# Changing a minibinder against a YkgJ family protein

The target is a YkgJ family cysteine cluster protein from a Xanthomonadales bacterium.

Target sequence: MTERSCGPCTACCEGWLMSRHIEMSPGQPCQHCTRQGCAIYDERPEDPCRTFVCGWLQADSPLPEQLRPDLSGVVVMLDRKWRGRRIIKATPAGWTIPPDTLEKLMALARERSLPLTYLENLQKDGRYIGYRQMGYGPPEFVQAVQRSIGPSDIRVI

Starting binder: MKDRERVYLDDERFTATLREKGDEGLLIIRIREKATGYVFVMMLPIDEREDVEERLEKFLRILR

Predicted starting complex, target first:
Amino acid sequence: MTERSCGPCTACCEGWLMSRHIEMSPGQPCQHCTRQGCAIYDERPEDPCRTFVCGWLQADSPLPEQLRPDLSGVVVMLDRKWRGRRIIKATPAGWTIPPDTLEKLMALARERSLPLTYLENLQKDGRYIGYRQMGYGPPEFVQAVQRSIGPSDIRVI
Amino acid sequence: MKDRERVYLDDERFTATLREKGDEGLLIIRIREKATGYVFVMMLPIDEREDVEERLEKFLRILR
Repeated sequence: MTERSCGPCTACCEGWLMSRHIEMSPGQPCQHCTRQGCAIYDERPEDPCRTFVCGWLQADSPLPEQLRPDLSGVVVMLDRKWRGRRIIKATPAGWTIPPDTLEKLMALARERSLPLTYLENLQKDGRYIGYRQMGYGPPEFVQAVQRSIGPSDIRVI
Repeated sequence: MKDRERVYLDDERFTATLREKGDEGLLIIRIREKATGYVFVMMLPIDEREDVEERLEKFLRILR
């Protein structure tokens, strides 16, 4: 069996995971991002780079090969919980999650009985202005997502 | 201000509603899957009202 590696995938340093610490955001990749991935991968800063856990790359990942972020257009995180329950958190590797990929994520959420939350990145005149968060799951989870999304959370940052 | 709620669709598989919360300047799209009880929610600023039906139809296709 082959251990997973990023291979040609550079999604985590392309800005879609946004960080003020390493100055990346949608449309503004990290300065260390290369076609081969992070140029300083083994020397990445602790926050946020080493604390981030890509769900596709993690040990024992349940995600199929097609959900590698560069192939699917989404970065999936499986290390997040809500009230002690595992949830699926997804951030587009782009401005929005491709519809076919989103369909797969929603099917996975139903199949595994896991809540899903995901983002849509917003732009105006080519510039990142914020994100919109969506929820999919049991009514109590969706209500919690809705409560955490105030008007400022779905508007220009 | 008072909330308004409209049922967009209520068929064998889904109930989709649009709720307007004028006090908060928000539109809330909800799609409930009857078989699972799962709910999809998206919140939009009220000035994106013209996008609502397109988004509803998009997510219904994805959930189908």

Nobody has measured binding here; the structures and outcomes are all computed predictions.

## The binder's helix and strands

Round 1 changes the binder's glutamate 24 to aspartate and isoleucine 62 to valine. Glu24 sits in a loop without steady target contact, while Ile62, on the helix, rests against target Pro99, Leu102 and Glu103. Predicted binding deteriorates versus the starting design, which remains the working design. The variant cannot be placed reliably, so weaker packing by the shorter valine is only a guess.

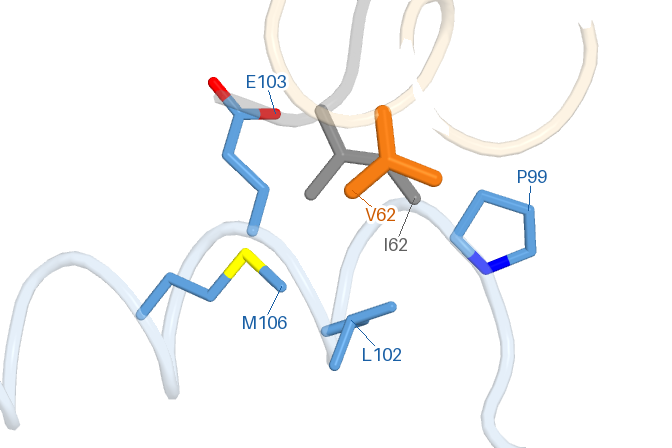
Isoleucine 62 to valine near target Pro99, Leu102 and Glu103, with the old side chain gray, the new one orange and target residues blue. These views use one predicted model apiece and draw its polar contacts as dashes; the description keeps to bonds found in a majority of the models.

Round 2 tries arginine 30 to leucine, glutamate 33 to proline and valine 41 to alanine. On the third strand, Arg30 hydrogen-bonds to target Gln146, and Glu33 to target Tyr136 while salt-bridging Arg110. On the fourth, Val41 makes a backbone hydrogen bond with target Gly135 and touches Val142. With these changes, the complex is expected to be much less stable. No dependable pose emerges; lost polar bonds, reduced packing or proline distorting the strand could each contribute.

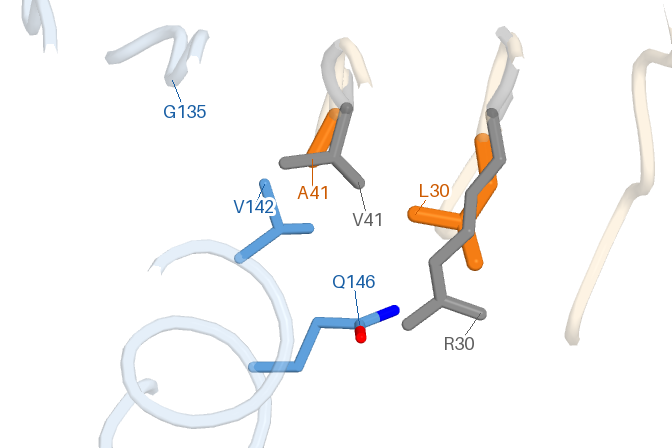
Valine 41 to alanine and arginine 30 to leucine, with target Gly135, Val142 and Gln146.

Round 3 makes methionine 43 to glutamine and lysine 58 to glutamate. Met43, on the fourth strand, lies against target Gln146 and Ile149; Lys58, on the helix, has no steady partner. Against the working design, this variant wins on predicted affinity, and both changes are kept. Gln43 still touches Gln146 and now hydrogen-bonds to its backbone. That may explain the gain, though Glu58, also without a steady partner, could contribute.

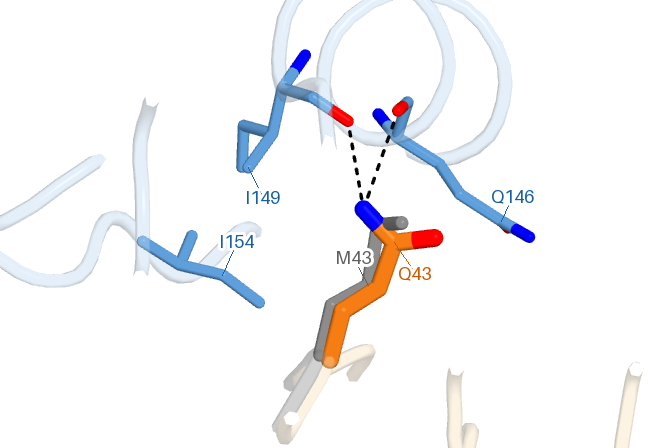
Methionine 43 to glutamine beside target Gln146, Ile149 and Ile154.

## Along the fourth strand

Round 4 combines glutamate 24 to aspartate, glutamate 33 to tyrosine and tyrosine 38 to leucine. Glu24 has no steady partner, and Glu33 holds target Arg110 and Tyr136. Tyr38, on the fourth strand, nestles among target Ala109, Arg110 and Tyr136 through Pro138, hydrogen-bonding to the Leu114 backbone. The set is strongly unfavorable for predicted binding. The pose is uncertain, but removing neighboring polar anchors together is a plausible cause.

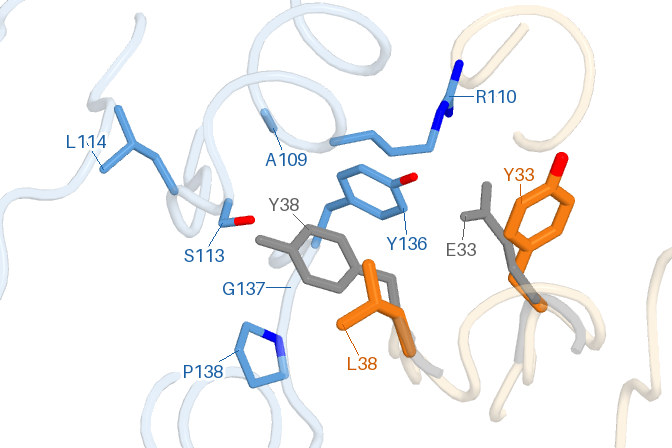
Tyrosine 38 to leucine and glutamate 33 to tyrosine, laid onto the earlier design's pose near target Arg110, Leu114 and Tyr136.

Round 5 brings glutamate 5 to isoleucine, glycine 22 to proline and valine 41 to isoleucine. Of these, only Val41 steadily meets the target, at Gly135, Val142 and Gln146; the others lie in the first strand and a loop. This form is predicted to grip more tightly and becomes the working design. Ile41 keeps the same partners and may fill the space better, while Ile5 and Pro22 might steady the fold.

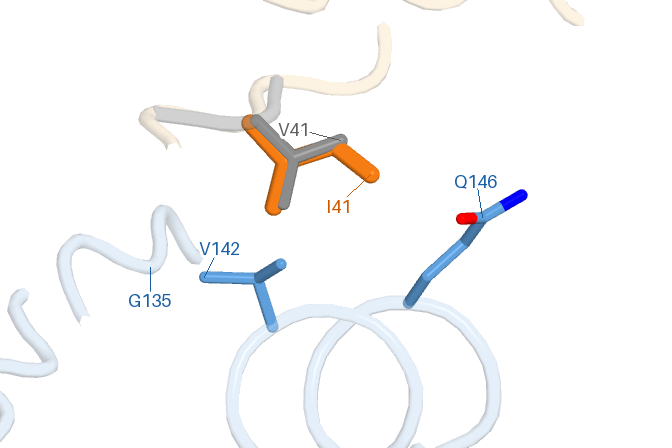
Valine 41 to isoleucine against target Gly135, Val142 and Gln146.

Round 6 examines tyrosine 38 to isoleucine, at the site beside target Leu114, and isoleucine 41 to methionine, over target Val142. Predicted binding is greatly diminished. Met41 keeps the backbone bond and reaches target Val145, but Ile38 touches only Tyr136 and Gly137, and the binder's Glu33 loses its partners. That end of the interface seems to loosen, perhaps because isoleucine lacks tyrosine's reach.

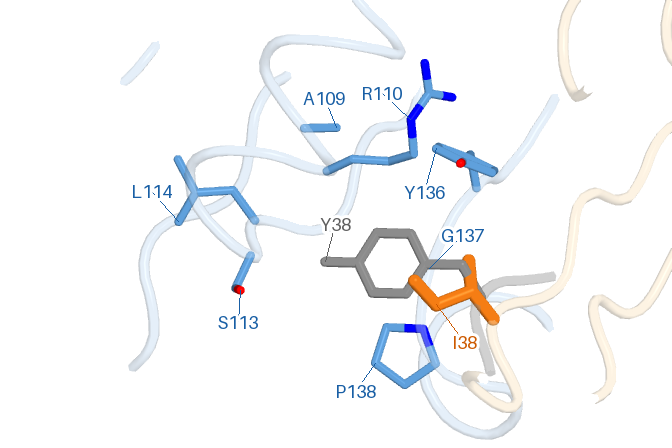
Tyrosine 38 to isoleucine among target Ala109, Leu114, Tyr136 and Gly137.

## Around target Arg132 and the neighboring surface

Round 7 tries glutamate 48 to aspartate and arginine 55 to glutamine. Glu48, in a loop, salt-bridges target Arg132; Arg55, on the helix, salt-bridges target Glu120 while sitting near the like-charged Arg132. Predicted binding deteriorates sharply. Neither replacement keeps a steady contact. Aspartate is shorter and glutamine uncharged, so the lost bridges probably outweigh any relief from repulsion.

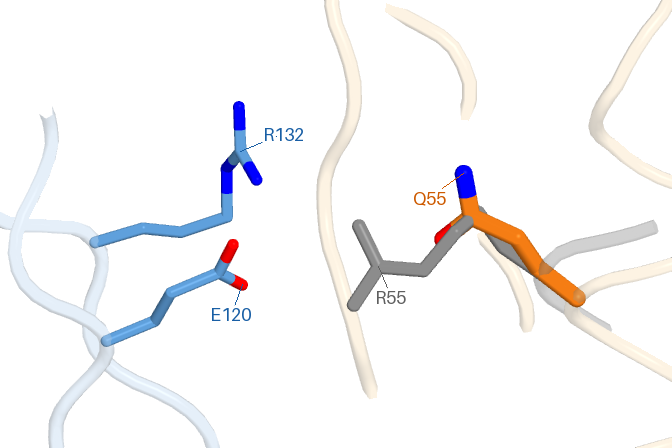
Arginine 55 to glutamine near target Glu120 and Arg132.

Round 8 makes tyrosine 38 to valine, isoleucine 41 to asparagine and leucine 44 to methionine. These fourth-strand residues meet the target around Leu114, Val142 and Arg132, respectively. A binder carrying all three should form a far less stable complex, by prediction. There is no trustworthy pose, but valine leaves much of tyrosine's space empty, and polar asparagine probably suits Val142 poorly.

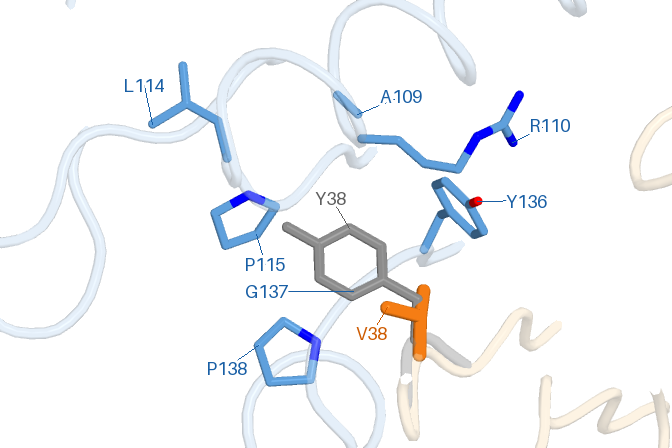
Tyrosine 38 to valine near target Ala109, Leu114, Tyr136 and Pro138.

## The helix face and the strand beside it

Round 9 changes isoleucine 28 to valine and phenylalanine 59 to methionine. Ile28, on the third strand, only grazes target Gln146; Phe59, on the helix, leans on target Leu102. The variant beats the working design on predicted affinity and replaces it. Both contacts persist, while binder Gln43 gains a hydrogen bond to Gln146 and Tyr38 loses touch with target Ser113. Flexible methionine may let the helix settle, but the cause is unclear.

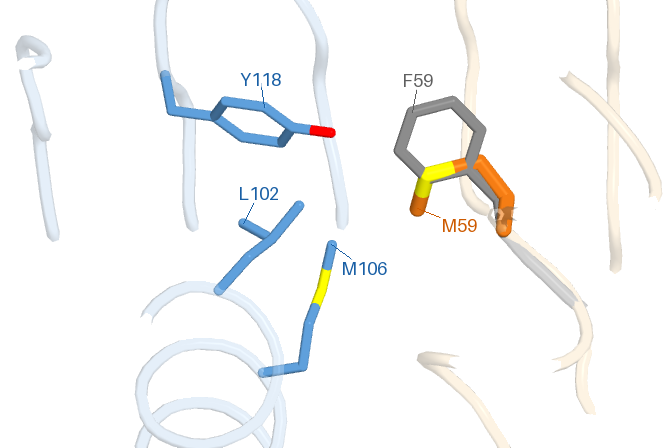
Phenylalanine 59 to methionine near target Leu102, Met106 and Tyr118.

Round 10 tries phenylalanine 40 to leucine, leucine 44 to glutamate and glutamate 48 to threonine. Phe40, on the fourth strand, fits among target Met106, Tyr118, Met134 and Tyr136; the other two engage target Arg132. The combination is unfavorable for predicted binding. Glu44 takes over the salt bridge, but Leu40 misses Tyr118 and Met134, and binder Met59 and Leu63 lose some helix packing. An underfilled hydrophobic patch is a likely explanation.

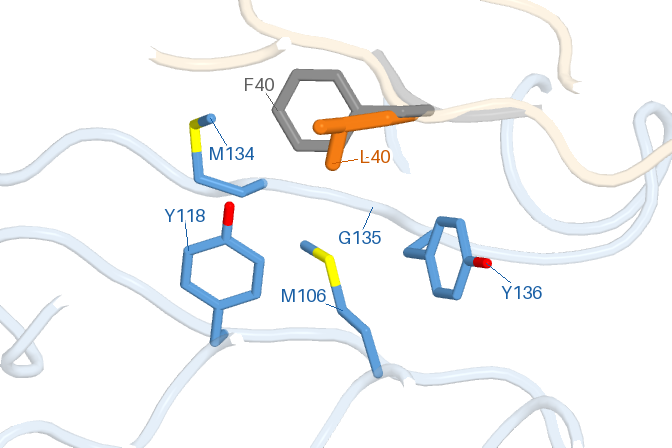
Phenylalanine 40 to leucine among target Met106, Tyr118, Met134 and Tyr136.

Round 11 pairs tyrosine 38 to methionine with glutamate 48 to serine, replacing the partners of target Leu114 and Arg132. This form is predicted to grip about as tightly, and the working design stays. Met38 loses the hydrogen bond but still reaches target Ala109, Tyr136 and Gly137, suggesting that a long, unbranched chain can stand in for the ring. Ser48 has no steady contact, but binder Glu50 picks up Arg132, which may compensate.

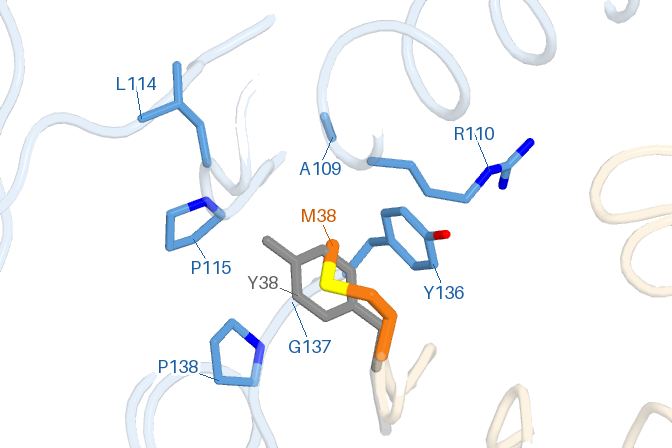
Tyrosine 38 to methionine near target Ala109, Leu114, Tyr136 and Gly137.

Round 12 examines phenylalanine 40 to valine, in the patch around target Met134, and glutamine 43 to glutamate, at the hydrogen bond to target Gln146. Predicted binding is diminished. Val40 merely brushes the target, Glu43 loses that hydrogen bond, and binder Ile41 loses its backbone bond to Gly135. Shrinking position 40 may unseat the strand, though the new charge could also matter.

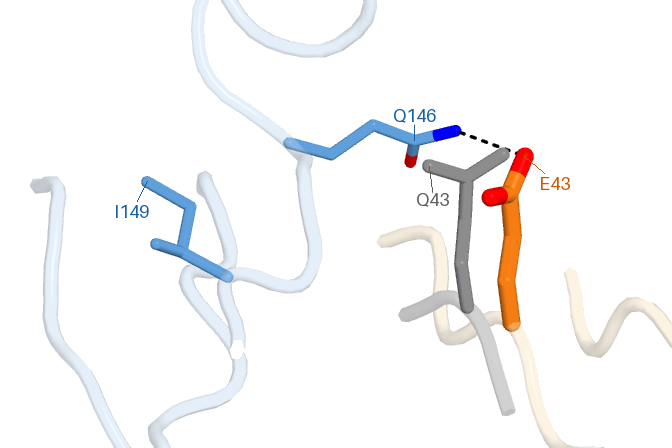
Glutamine 43 to glutamate beside target Gln146 and Ile149.

## The rim and the outlying positions

Round 13 makes glutamate 33 to aspartate and glutamate 58 to aspartate. Glu33 holds target Arg110 and Tyr136, while Glu58 skims target Pro99. Predicted binding holds roughly steady, and neither change is kept. Asp33 only just reaches Arg110, and Asp58 has no steady contact. The Glu33 bonds therefore look dispensable, at least with a negative charge still nearby.

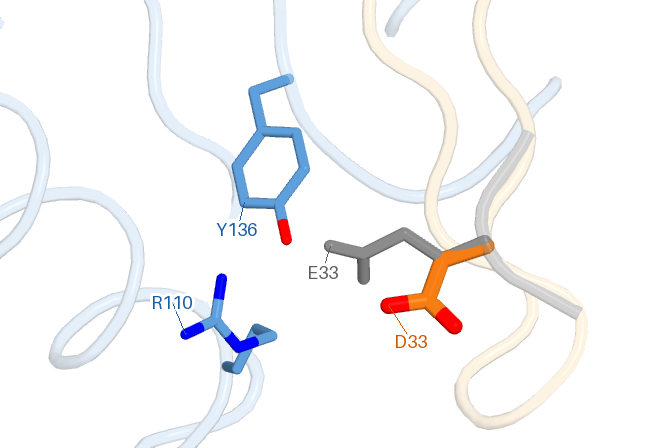
Glutamate 33 to aspartate near target Arg110 and Tyr136.

Round 14 tries valine 7 to isoleucine, in the first strand, and alanine 35 to lysine, in a loop; neither site steadily touches the target. With these, the complex is expected to be about as stable, and the working design stands. The replacements make no steady contact either, which probably explains it, although binder Pro45 now meets target Ile154.

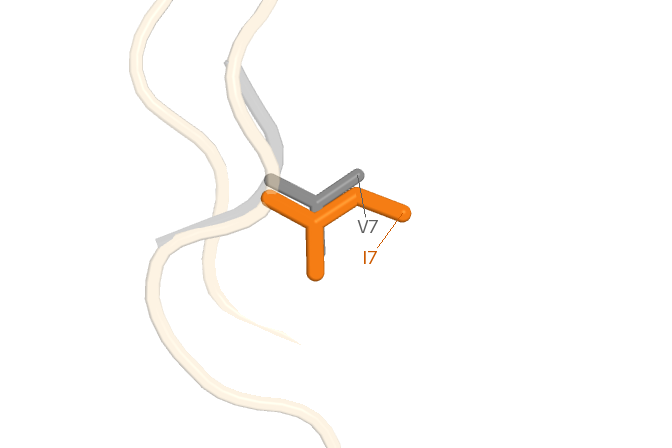
Valine 7 to isoleucine, with no target residue close enough to draw.

Round 15 combines phenylalanine 14 to valine, isoleucine 41 to leucine and glutamine 43 to methionine. Phe14, in the second strand, has no steady partner; Ile41 touches target Val142 and Gln146, and Gln43 hydrogen-bonds to Gln146. The variant roughly ties on predicted affinity and is set aside. Leu41 adds target Val145, and Met43 trades the hydrogen bond for contact with Ile149. Extra hydrophobic packing may offset the lost bond.

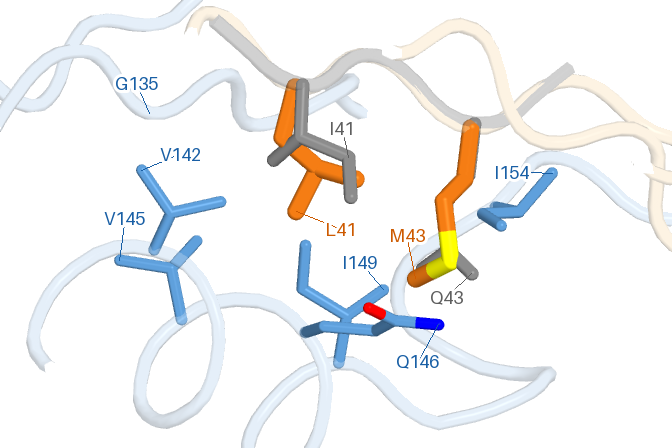
Isoleucine 41 to leucine and glutamine 43 to methionine along target Val142, Val145, Gln146 and Ile149.

Round 16 makes valine 28 to alanine, glutamate 33 to arginine and glutamate 48 to arginine. Val28 grazes target Gln146, and the glutamates pair with target Arg110 and Arg132. These changes are unfavorable for predicted binding. Ala28 still grazes Gln146, Arg48 has no steady partner, and Arg33 bonds to Tyr136 but sits close to Arg110. Repulsion probably contributes, and binder Tyr38 also shifts its hydrogen bond from Leu114 to Ser113.

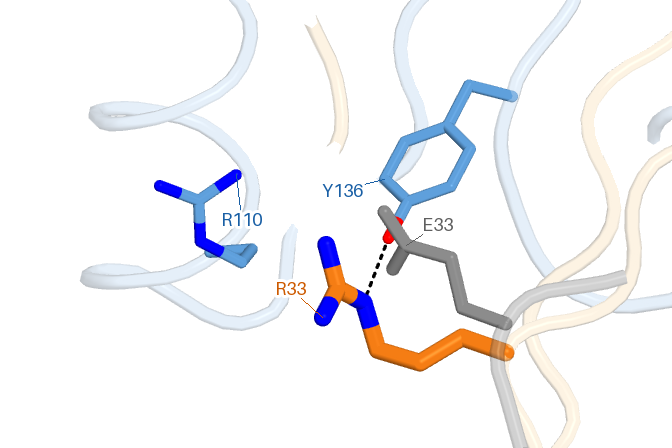
Glutamate 33 to arginine near target Arg110 and Tyr136.

## Where the helix meets target Leu102

Round 17 tries isoleucine 5 to glutamate, arginine 32 to lysine and methionine 59 to glutamine. The first two are strand positions without steady partners; Met59 rests on target Leu102. This form is predicted to grip about as tightly, leaving the working design unchanged. Gln59 only lightly touches target Leu102, Met106 and Tyr118, so close packing here seems optional.

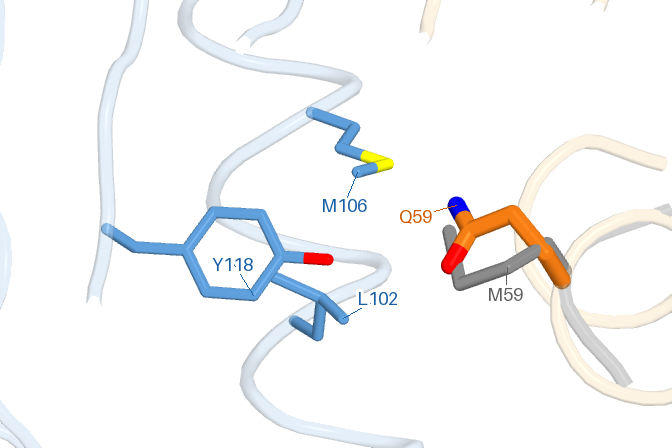
Methionine 59 to glutamine near target Leu102, Met106 and Tyr118.

Round 18 examines glutamine 43 to leucine, beside target Gln146, and isoleucine 62 to tyrosine, against target Pro99, Leu102 and Glu103. Predicted binding is diminished. Leu43 loses the Gln146 hydrogen bond, and Tyr62 trades Pro99 for Met106, while binder Met59 and Leu63 lose contact with Leu102 and Met106, respectively. The bulky ring may displace the helix, though the two changes cannot be separated.

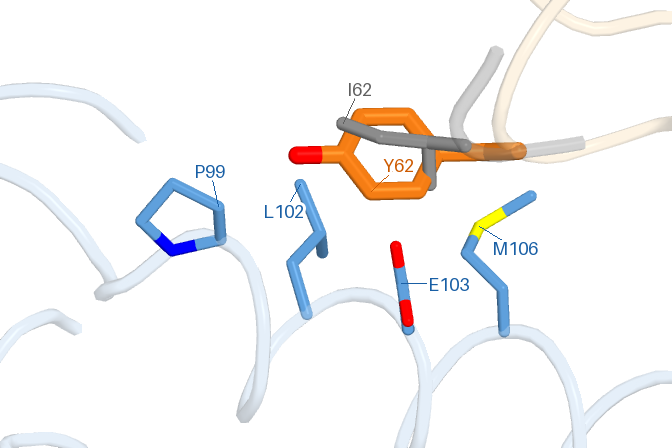
Isoleucine 62 to tyrosine among target Pro99, Leu102, Glu103 and Met106.

## What the target asks of a binder

The best design comes from round 9 and carries Ile5, Pro22, Val28, Ile41, Gln43, Glu58 and Met59. Its predicted binding is far better than the start's, with a confidently modelled interface.

Final binder: MKDRIRVYLDDERFTATLREKPDEGLLVIRIREKATGYVFIMQLPIDEREDVEERLEEMLRILR

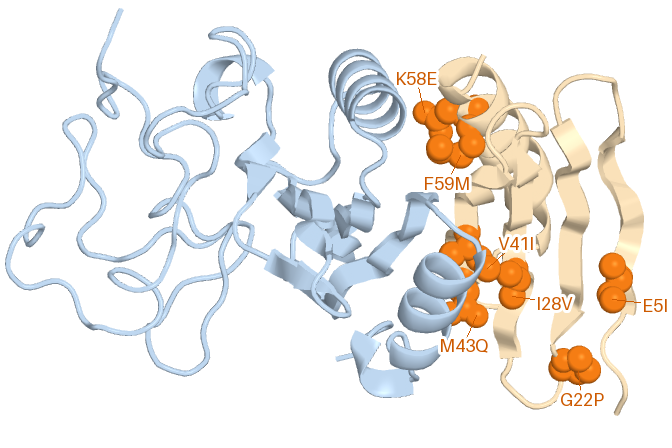
The final complex, with the target pale blue, the binder pale orange and side chains that differ from the start as orange spheres.

The predictions favor a binder strand whose positions 39 and 41 pair through the backbone with target Gly137 and Gly135. Along it, they favor a long side chain at 38 (tyrosine or methionine), phenylalanine at 40, isoleucine or leucine at 41, and glutamine or methionine at 43. On the helix, Ile62 and Leu63 cover the target's surface around Leu102 and Met106, while position 59 is more forgiving. Charges are best kept complementary, with acidic residues near target Arg110 and Arg132 and the binder's Arg55 facing Glu120.

The predictions argue against shorter, branched residues at 38, smaller ones at 40, resizing 62, placing arginines opposite the target's own, and dropping the Arg132 and Glu120 bridges together. Every change was tested alongside others, so these single-position preferences remain inferences.